Scientist: The target is an Hpt domain-containing protein from Arthrobacter pityocampae. Where does the binder sit on it?

Colleague: On a helical surface with a hydrophobic patch, bordered by serines and charged side chains. All structures and outcomes here come from computation, not experiment.

Scientist: The target sequence is MPPNADPDLPLLDLTVLGDLERQLGEPGPARAFVRDYIAAFGDRYLRLERSITDQDPAAALEAVLSLRSSSIMVGAERLAALASALGTAVSSASPGSARRALPELERCGLATIGKLETLYLDPV

The starting design, a 73-residue minibinder, is DKKFIKKLNSPKAKKKIKELFGDKADKYIKKLTKAFKKSKTEKEYLKEVLKIGVEAGKGQKLLDVADEIGPYQ

Here is the predicted structure of the unmutated complex.
């Protein structure tokens, strides 16, 4: 079975960003980080996909760890879990498992940035 | 603790931190050391690293450096 995230994990935990704003003393820097996160997701996913296709585990691990850590920081718990599982597949030299995990990671990432836009950056 | 502090002061780590902060690299190595010492988990450490980087306008870049040379790799 391909690795997957626990389905009970929230797609987005907004208390993470609330805590970050409180620690920074204002909302602007956290919002700027989120805007950069959204803007960079496509290139991060493409870099990860290419490194897996090119059978370059060092580049794949670097790309997926970057995605994991930035996802943790915006409260994207499900995406962080998927990135963590993909990192394990890369480290275990399981390229078939890593390749099979990419579509779900992409779908989760796109859903995550959509929620960041509608619930955090531009709430009704 | 000792292992990470040694790693943070390695030539590789200093080079990467100097690429971001130039002549202030030693200042930021000290900030990262403090962040590690006050943090009990990886999440706490990465949060402190992000705060340091965001204040300097280099949030994602410093987070990536911390992933590469961090105590949890």
């Amino acid at each position: 079975m391909p690795p997957n995230a626990d389905p009970d994990l929230p797609l987005l935990d907004l208390t993470v960003l609330g805590d970050l704003e409180r620690q920074l003393g204002e909302p602007g820097p956290a919002r700027a980080f989120v805007r950069d996160y959204i803007a960079a997701f496509g290139d991060r996913y493409l870099r990860l996909e290419r490194s897996i296709t090119d059978q370059d585990p060092a580049a794949a691990l670097e790309a997926v760890l970057s995605l994991r850590s930035s996802s943790i920081m915006v409260g994207a718990e499900r995406l962080a879990a998927l990135a963590s599982a993909l990192g394990t597949a890369v480290s275990s030299a399981s390229p078939g498992s890593a390749r099979r995990a990419l579509p779900e990671l992409e779908r989760c990432g796109l859903a995550t940035i959509g929620k960041l836009e509608t619930l955090y950056l531009d709430p009704v | 603790d000792k292992k990470f502090i040694k790693k943070l002061n390695s030539p590789k780590a200093k080079k990467k931190i100097k690429e971001l902060f130039g002549d202030k690299a030693d200042k930021y190595i000290k900030k990262l050391t403090k962040a590690f010492k006050k943090s009990k988990t990886e999440k706490e450490y990465l949060k402190e690293v992000l705060k340091i980087g965001v204040e300097a306008g280099k949030g994602q870049k410093l987070l990536d450096v911390a992933d590469e040379i961090g105590p949890y790799q």

How do they meet?

Colleague: The binder's fourth helix lies across target Leu20, Leu24, Pro29, Phe33, Ile72 and Met73. Its fifth shares Phe33 and Met73 and hydrogen-bonds to target Arg44, Ser66 and Ser69.

Scientist: Take alanine in place of both binder Gly53, which has no steady target contact, and Gln73, a loop residue grazing target Leu65. What happens?

Colleague: The pair is computed to be neutral, so the starting design stays. The pose shifts, but neither alanine holds a contact, suggesting these positions contribute little.

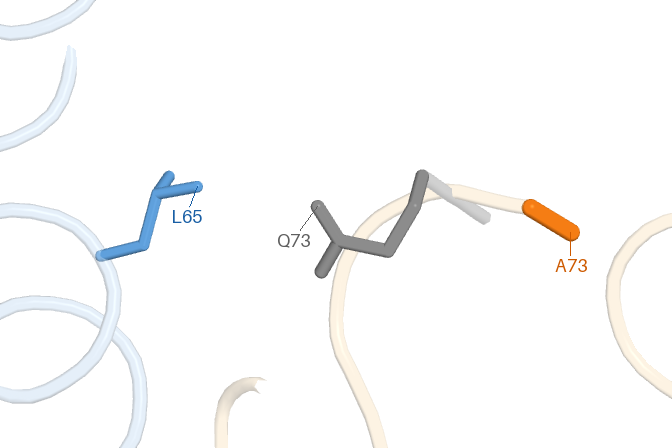
Alanine in place of Gln73 near target Leu65, with old side chains gray, new ones orange and target residues blue. Here and below, any dashes link polar atoms that lie close in one sampled model; some don't hold up in repeat predictions, and the text doesn't count them.

Scientist: What about glutamate in place of binder Lys47, which rests against target Met73?

Colleague: That is also computed to be neutral and is not kept. Glutamate still touches Met73, so the contact probably depends more on the side chain's carbon stem than its charge.

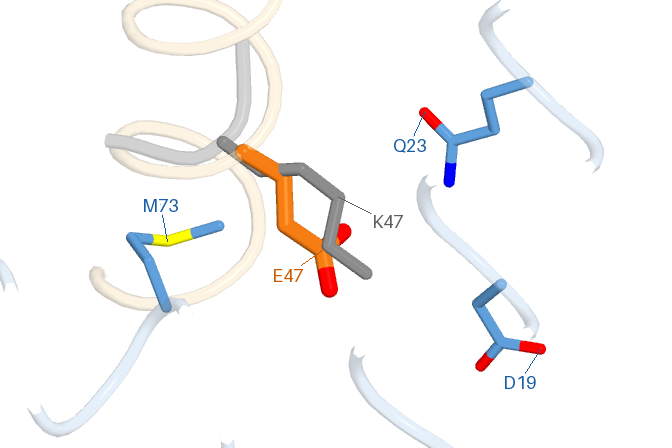
Glutamate in place of Lys47, with target Asp19, Gln23 and Met73.

Scientist: Binder Val54 touches target Pro29, while Gln60 touches target Phe33 and hydrogen-bonds to Arg44. Suppose we put aspartate in place of Val54 and histidine in place of Gln60?

Colleague: The mutant is computed to be strongly unfavorable, with no reliable placement on the target. A charge against Pro29 may be costly, though histidine could also be responsible.

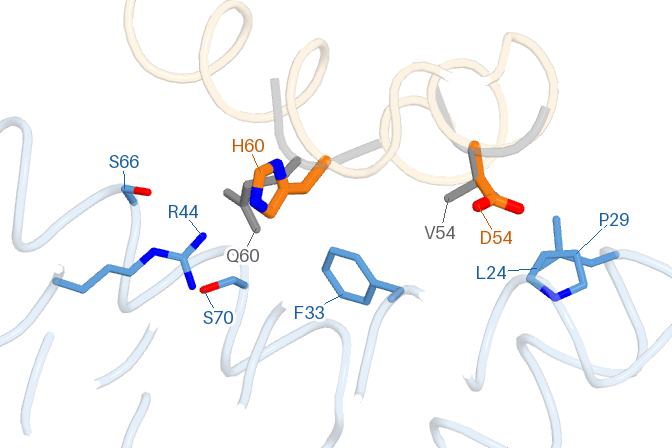
Histidine at 60 and aspartate at 54, overlaid on the earlier pose, with target Leu24, Pro29, Phe33 and Arg44.

Scientist: And methionine in place of binder Leu46, which meets target Met73, with arginine in place of Lys51, which lies along target Gln23 and Leu24?

Colleague: The effect is computed to be negligible, so the start stands. Both new side chains only skim the target, but binder Glu55 gains contact with Leu24, perhaps compensating.

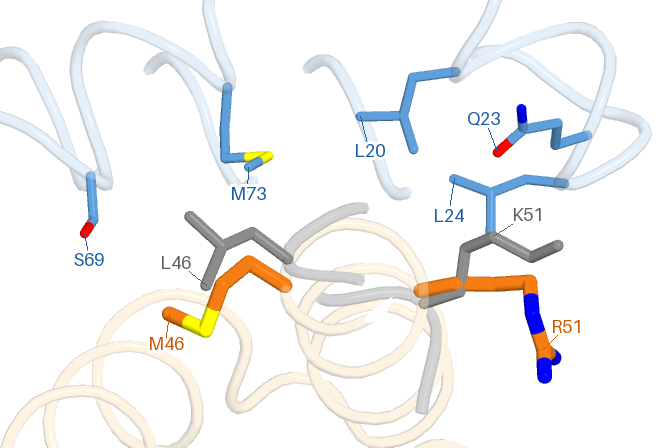
Arginine at 51 and methionine at 46, with target Gln23, Leu24, Ser69 and Met73.

Scientist: Consider arginine in place of binder Lys47, beside target Met73, and asparagine in place of Asp67, which hydrogen-bonds to target Ser69.

Colleague: Computed to be strongly favorable, this becomes the best design so far. Arg47 keeps Met73. Asn67 keeps Ser69, touches target Leu65 and bonds to its backbone, plausibly because an amide can donate hydrogen bonds where aspartate cannot. Binder Lys51 gains a bond to target Gln23, while Gln60 loses its bond to Arg44. Neither edit can take sole credit.

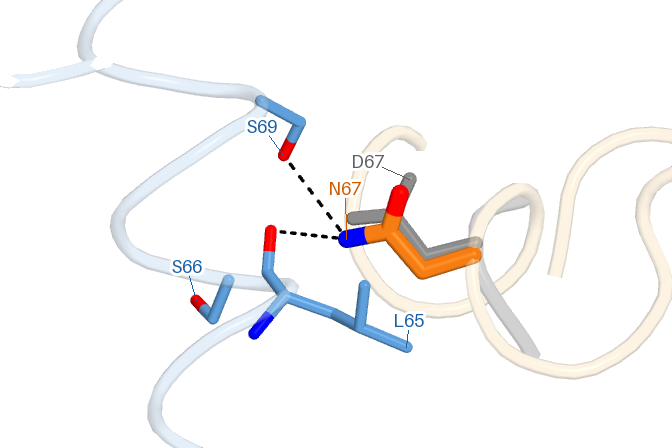
Asparagine in place of Asp67, with target Leu65, Ser66 and Ser69.

Scientist: From there, take proline in place of Leu46, isoleucine in place of Asp64 and arginine in place of Glu68. On the target, Leu46 touches Ser69 and Met73, Asp64 bonds to Ser66, and Glu68 sits near the like-charged Glu62.

Colleague: The set is computed to be highly unfavorable, and the binding mode becomes uncertain. Proline may disrupt the fourth helix, and isoleucine cannot replace aspartate's hydrogen bond.

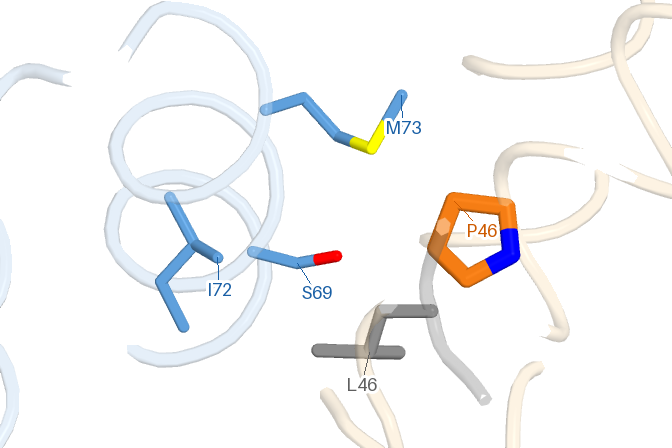
Proline in place of Leu46, with target Ser69, Ile72 and Met73.

Scientist: What of alanine in place of binder Val54, now against target Leu24 and Pro29, plus aspartate in place of Asn67, which engages target Leu65 and Ser69?

Colleague: That is computed to be strongly unfavorable too, leaving no dependable pose. Shrinking a hydrophobic contact and removing the amide could each contribute.

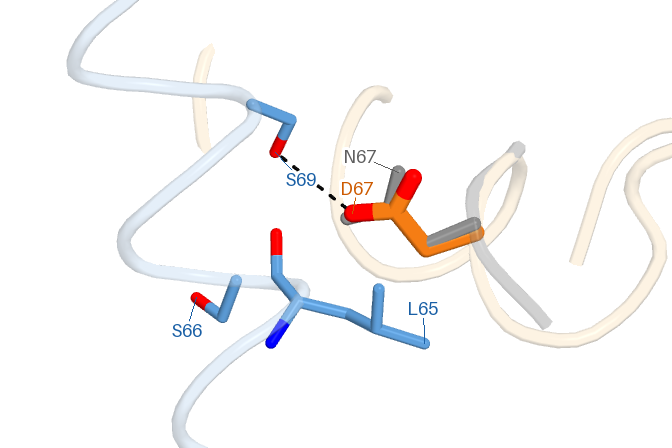
Aspartate in place of Asn67, with target Leu65, Ser66 and Ser69.

Scientist: How about leucine in place of binder Gln60, which now touches target Phe33 and bonds to Ser66?

Colleague: This edit is computed to be favorable and is carried forward. Leu60 nestles against target Phe33, Asp36 and Arg44, probably suiting the ring and the carbon portions of those charged residues. Binder Arg47 and Leu50 gain contact with target Leu20, and Arg47 bonds to Gln23, although Asn67 loses its backbone bond.

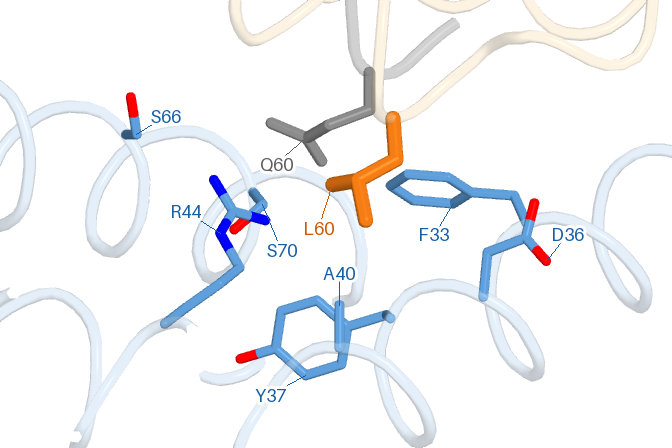
Leucine in place of Gln60, with target Phe33, Asp36, Arg44 and Ser66.

Scientist: Binder Glu19, Ala66 and Pro71 make no steady target contact. What comes of lysine in place of Glu19, valine in place of Ala66 and leucine in place of Pro71?

Colleague: Together they are computed to be favorable, and all three enter the best design so far. Only Leu71 reaches the target, at Leu61, Glu62 and Leu65. Extending the hydrophobic interface is the likeliest explanation, though the other edits may act within the binder.

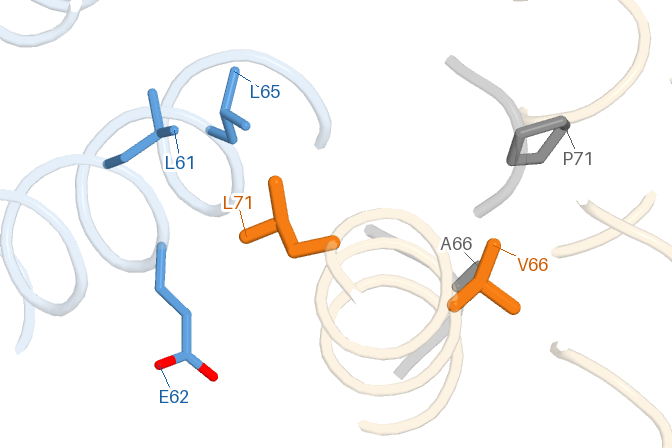
Leucine at 71 and valine at 66, with the old binder overlaid on the new pose, near target Leu61, Glu62 and Leu65.

Scientist: Take tryptophan in place of Glu42, phenylalanine in place of Leu50 and methionine in place of Leu63. Glu42 forms a salt bridge with target Arg68. Both leucines touch target Phe33 and Met73, with Leu50 also meeting Leu20 and Leu63 meeting Ser70.

Colleague: The combination is computed to be strongly unfavorable. Trp42 has no steady contact, Met63 retains only Met73, and Phe50 keeps the same partners. Losing the salt bridge and loosening the central packing may both matter.

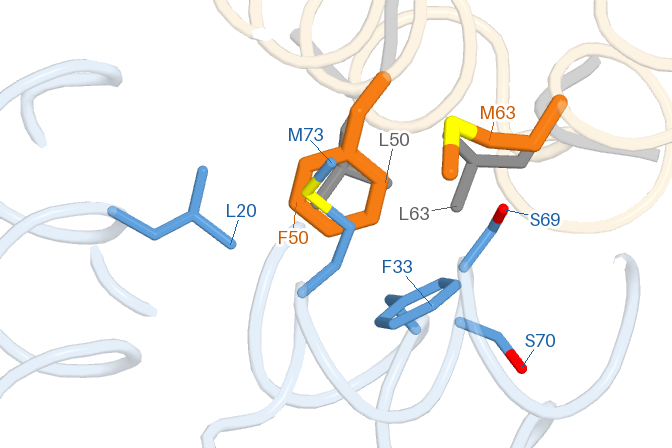
Phenylalanine at 50 and methionine at 63, with target Leu20, Phe33, Ser70 and Met73.

Scientist: And lysine in place of binder Leu71, which lies against target Leu61, Glu62 and Leu65?

Colleague: It is computed to be unfavorable. Lysine keeps those neighbors and even bonds to the backbone of target Ala58, but the two target leucines apparently prefer a nonpolar partner.

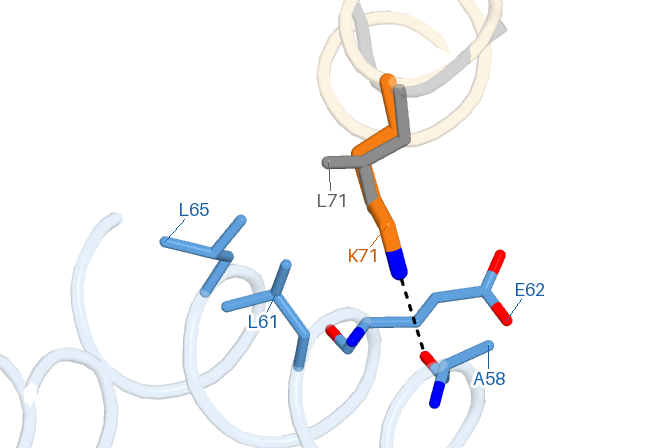
Lysine in place of Leu71, with target Ala58, Leu61, Glu62 and Leu65.

Scientist: Suppose serine goes in place of binder Gly59, which brushes target Phe33, and methionine in place of Leu60, against target Phe33, Asp36 and Arg44?

Colleague: This pair is computed to be unfavorable. Ser59 meets Phe33 and Met60 adds target Tyr37, yet binder Arg47 loses its hydrogen bonds to target Gln23 and the Val16 backbone. Extra bulk here may unsettle the other helix.

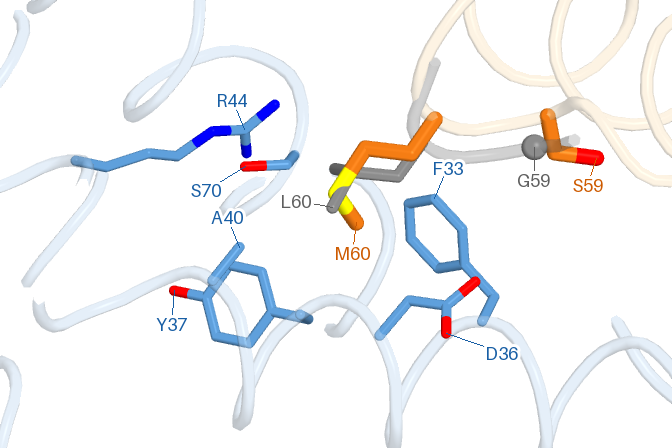
Methionine at 60 and serine at 59, with target Phe33, Asp36, Tyr37 and Arg44.

Scientist: Binder Lys51 bonds to target Gln23 and touches Leu24, and Leu63 sits on target Phe33, Ser70 and Met73. What about leucine in place of Lys51 and tryptophan in place of Leu63?

Colleague: They are computed to be highly unfavorable. Leu51 gives up Gln23. Trp63 adds target Ser69 but may be too large, as binder Val54 also slips off Leu24.

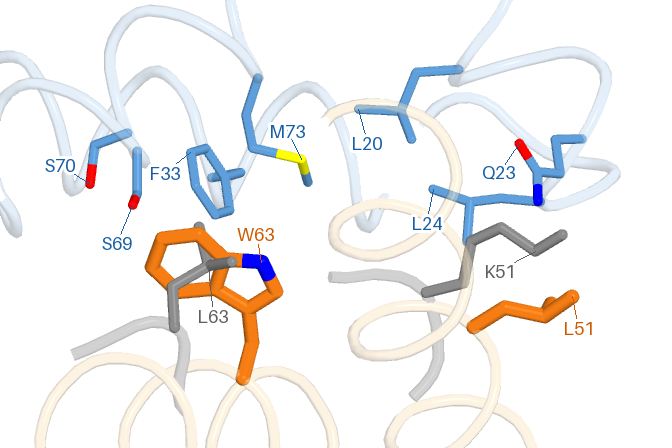
Tryptophan at 63 and leucine at 51, with target Gln23, Leu24, Phe33, Ser69 and Met73.

Scientist: What does asparagine do in place of binder Gly57, a loop residue just grazing target Asp36?

Colleague: The edit is computed to be strongly unfavorable. Asn57 has no steady target contact, and the contacts do not explain the drop. Perhaps the turn between the helices needs glycine's flexibility.

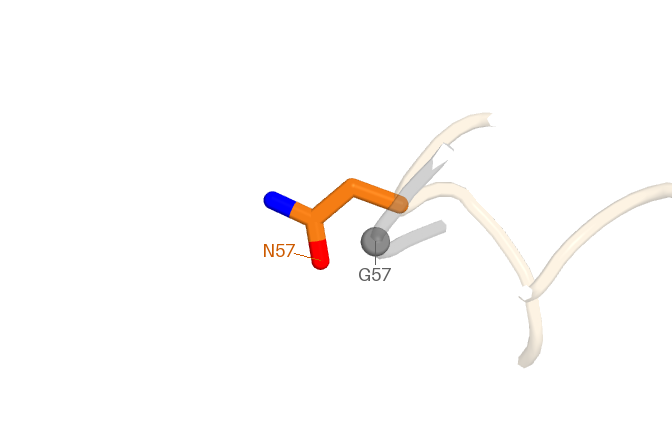
Asparagine in place of Gly57, with no target residue close enough to draw.

Scientist: Consider arginine in place of both Lys43 and Glu68, with leucine in place of Asp64. Lys43 touches target Ile72, Glu68 touches target Glu62, and Asp64 now forms a salt bridge with target Arg44.

Colleague: This mutant is computed to be strongly unfavorable and cannot be placed with confidence. Like the earlier one with Arg68, it makes position 64 hydrophobic, so either change could be at fault.

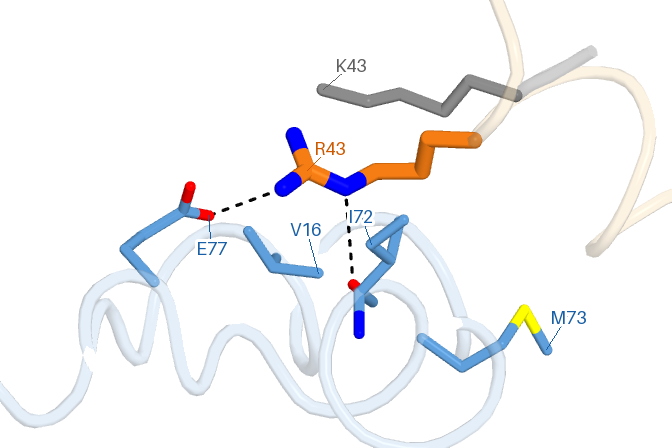
Arginine in place of Lys43, with target Val16, Ile72, Met73 and Glu77.

Scientist: And glutamate in place of both binder Leu60, against target Phe33, Asp36 and Arg44, and Asn67, bonded to target Ser69?

Colleague: The result is computed to be highly unfavorable. Glu60 gains a salt bridge with Arg44, but putting a charge beside Phe33 probably costs more. Glu67 touches Leu65 and Ser69 without the hydrogen bond, and binder Arg47 and Lys51 lose their bonds to target Gln23.

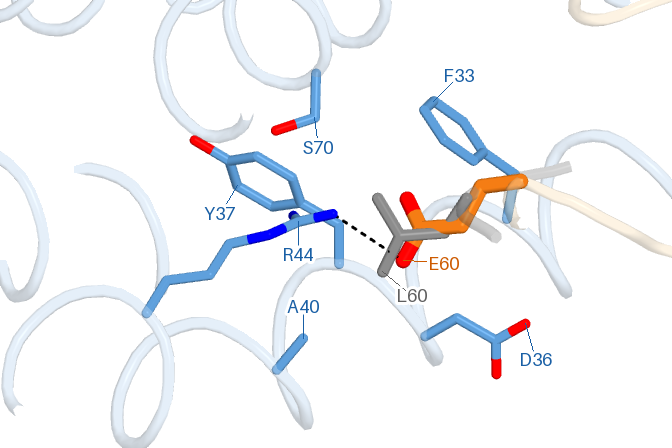
Glutamate in place of Leu60, with target Phe33, Asp36 and Arg44.

Scientist: What about tyrosine alone in place of Leu60, among those same target residues?

Colleague: Tyrosine is computed to be strongly unfavorable. It keeps leucine's partners, but despite new salt bridges elsewhere, binder Lys43 loses target Ile72 and Leu46 loses Ser69. The larger ring probably disturbs how the binder sits.

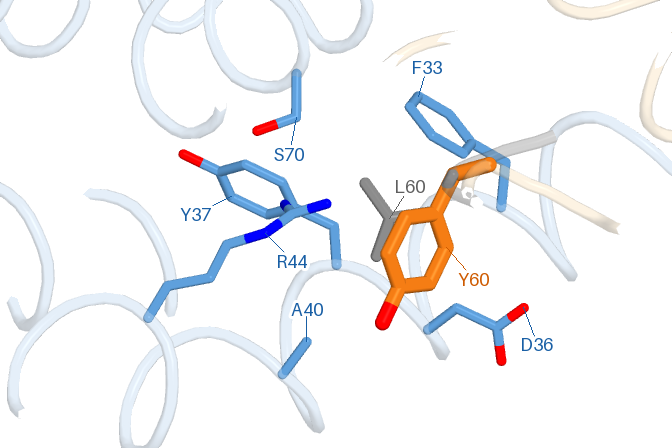
Tyrosine in place of Leu60, with target Phe33, Asp36, Tyr37 and Arg44.

Scientist: Take arginine in place of Lys43, histidine in place of Gly59 and proline in place of Glu68. The old residues touch target Ile72, Phe33 (lightly) and Glu62, respectively.

Colleague: These are computed to be strongly unfavorable. Arg43 forms a salt bridge with target Glu77 and His59 bonds to target Asp36, but Pro68 makes no steady contact and may bend the fifth helix. Binder Arg47 also loses Leu20 and its hydrogen bonds.

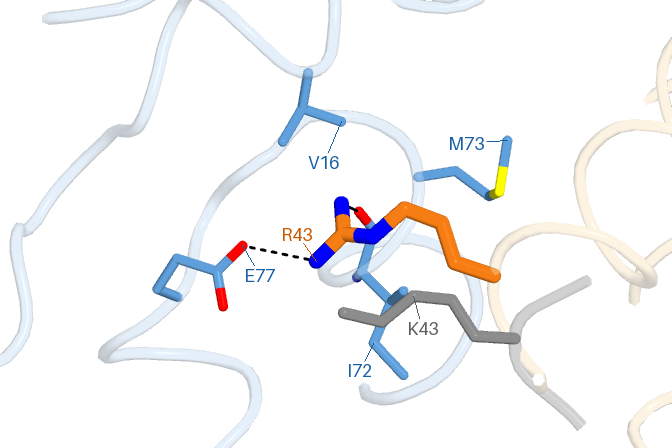
Arginine in place of Lys43, with target Val16, Ile72, Met73 and Glu77.

Scientist: Which design is best overall?

Colleague: The one carrying Lys19, Arg47, Leu60, Val66, Asn67 and Leu71. It is computed to be far more favorable than the start, with a confidently predicted interface. Its sequence is DKKFIKKLNSPKAKKKIKKLFGDKADKYIKKLTKAFKKSKTEKEYLREVLKIGVEAGKGLKLLDVVNEIGLYQ

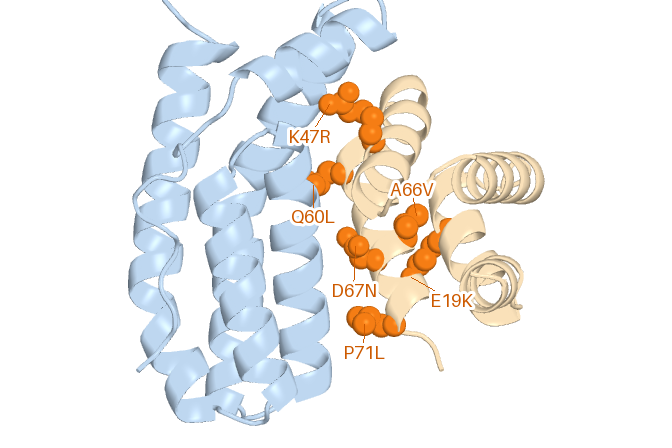
The final complex, with the target pale blue, the binder pale orange and side chains that differ from the start as orange spheres.

Scientist: So what does this target want from a binder?

Colleague: The predictions favor medium-sized aliphatic side chains at the center: binder Leu46, Leu50, Val54, Leu60 and Leu63 over target Leu20, Leu24, Pro29, Phe33 and Met73, with Leu71 reaching target Leu61 and Leu65. Around them they favor polar partners: binder Arg47 and Lys51 for target Gln23, Asn67 for Ser69, Glu42 for Arg68 and Asp64 for Arg44.

Single edits argue against tyrosine at 60, lysine at 71 and asparagine at 57. Combined edits suggest, less certainly, avoiding prolines in the contact helices, bulky rings at the center, acids at 54, 60 or 67, and hydrophobic residues at 64. A new salt bridge or hydrogen bond does not ensure better predicted binding when the existing fit is disturbed.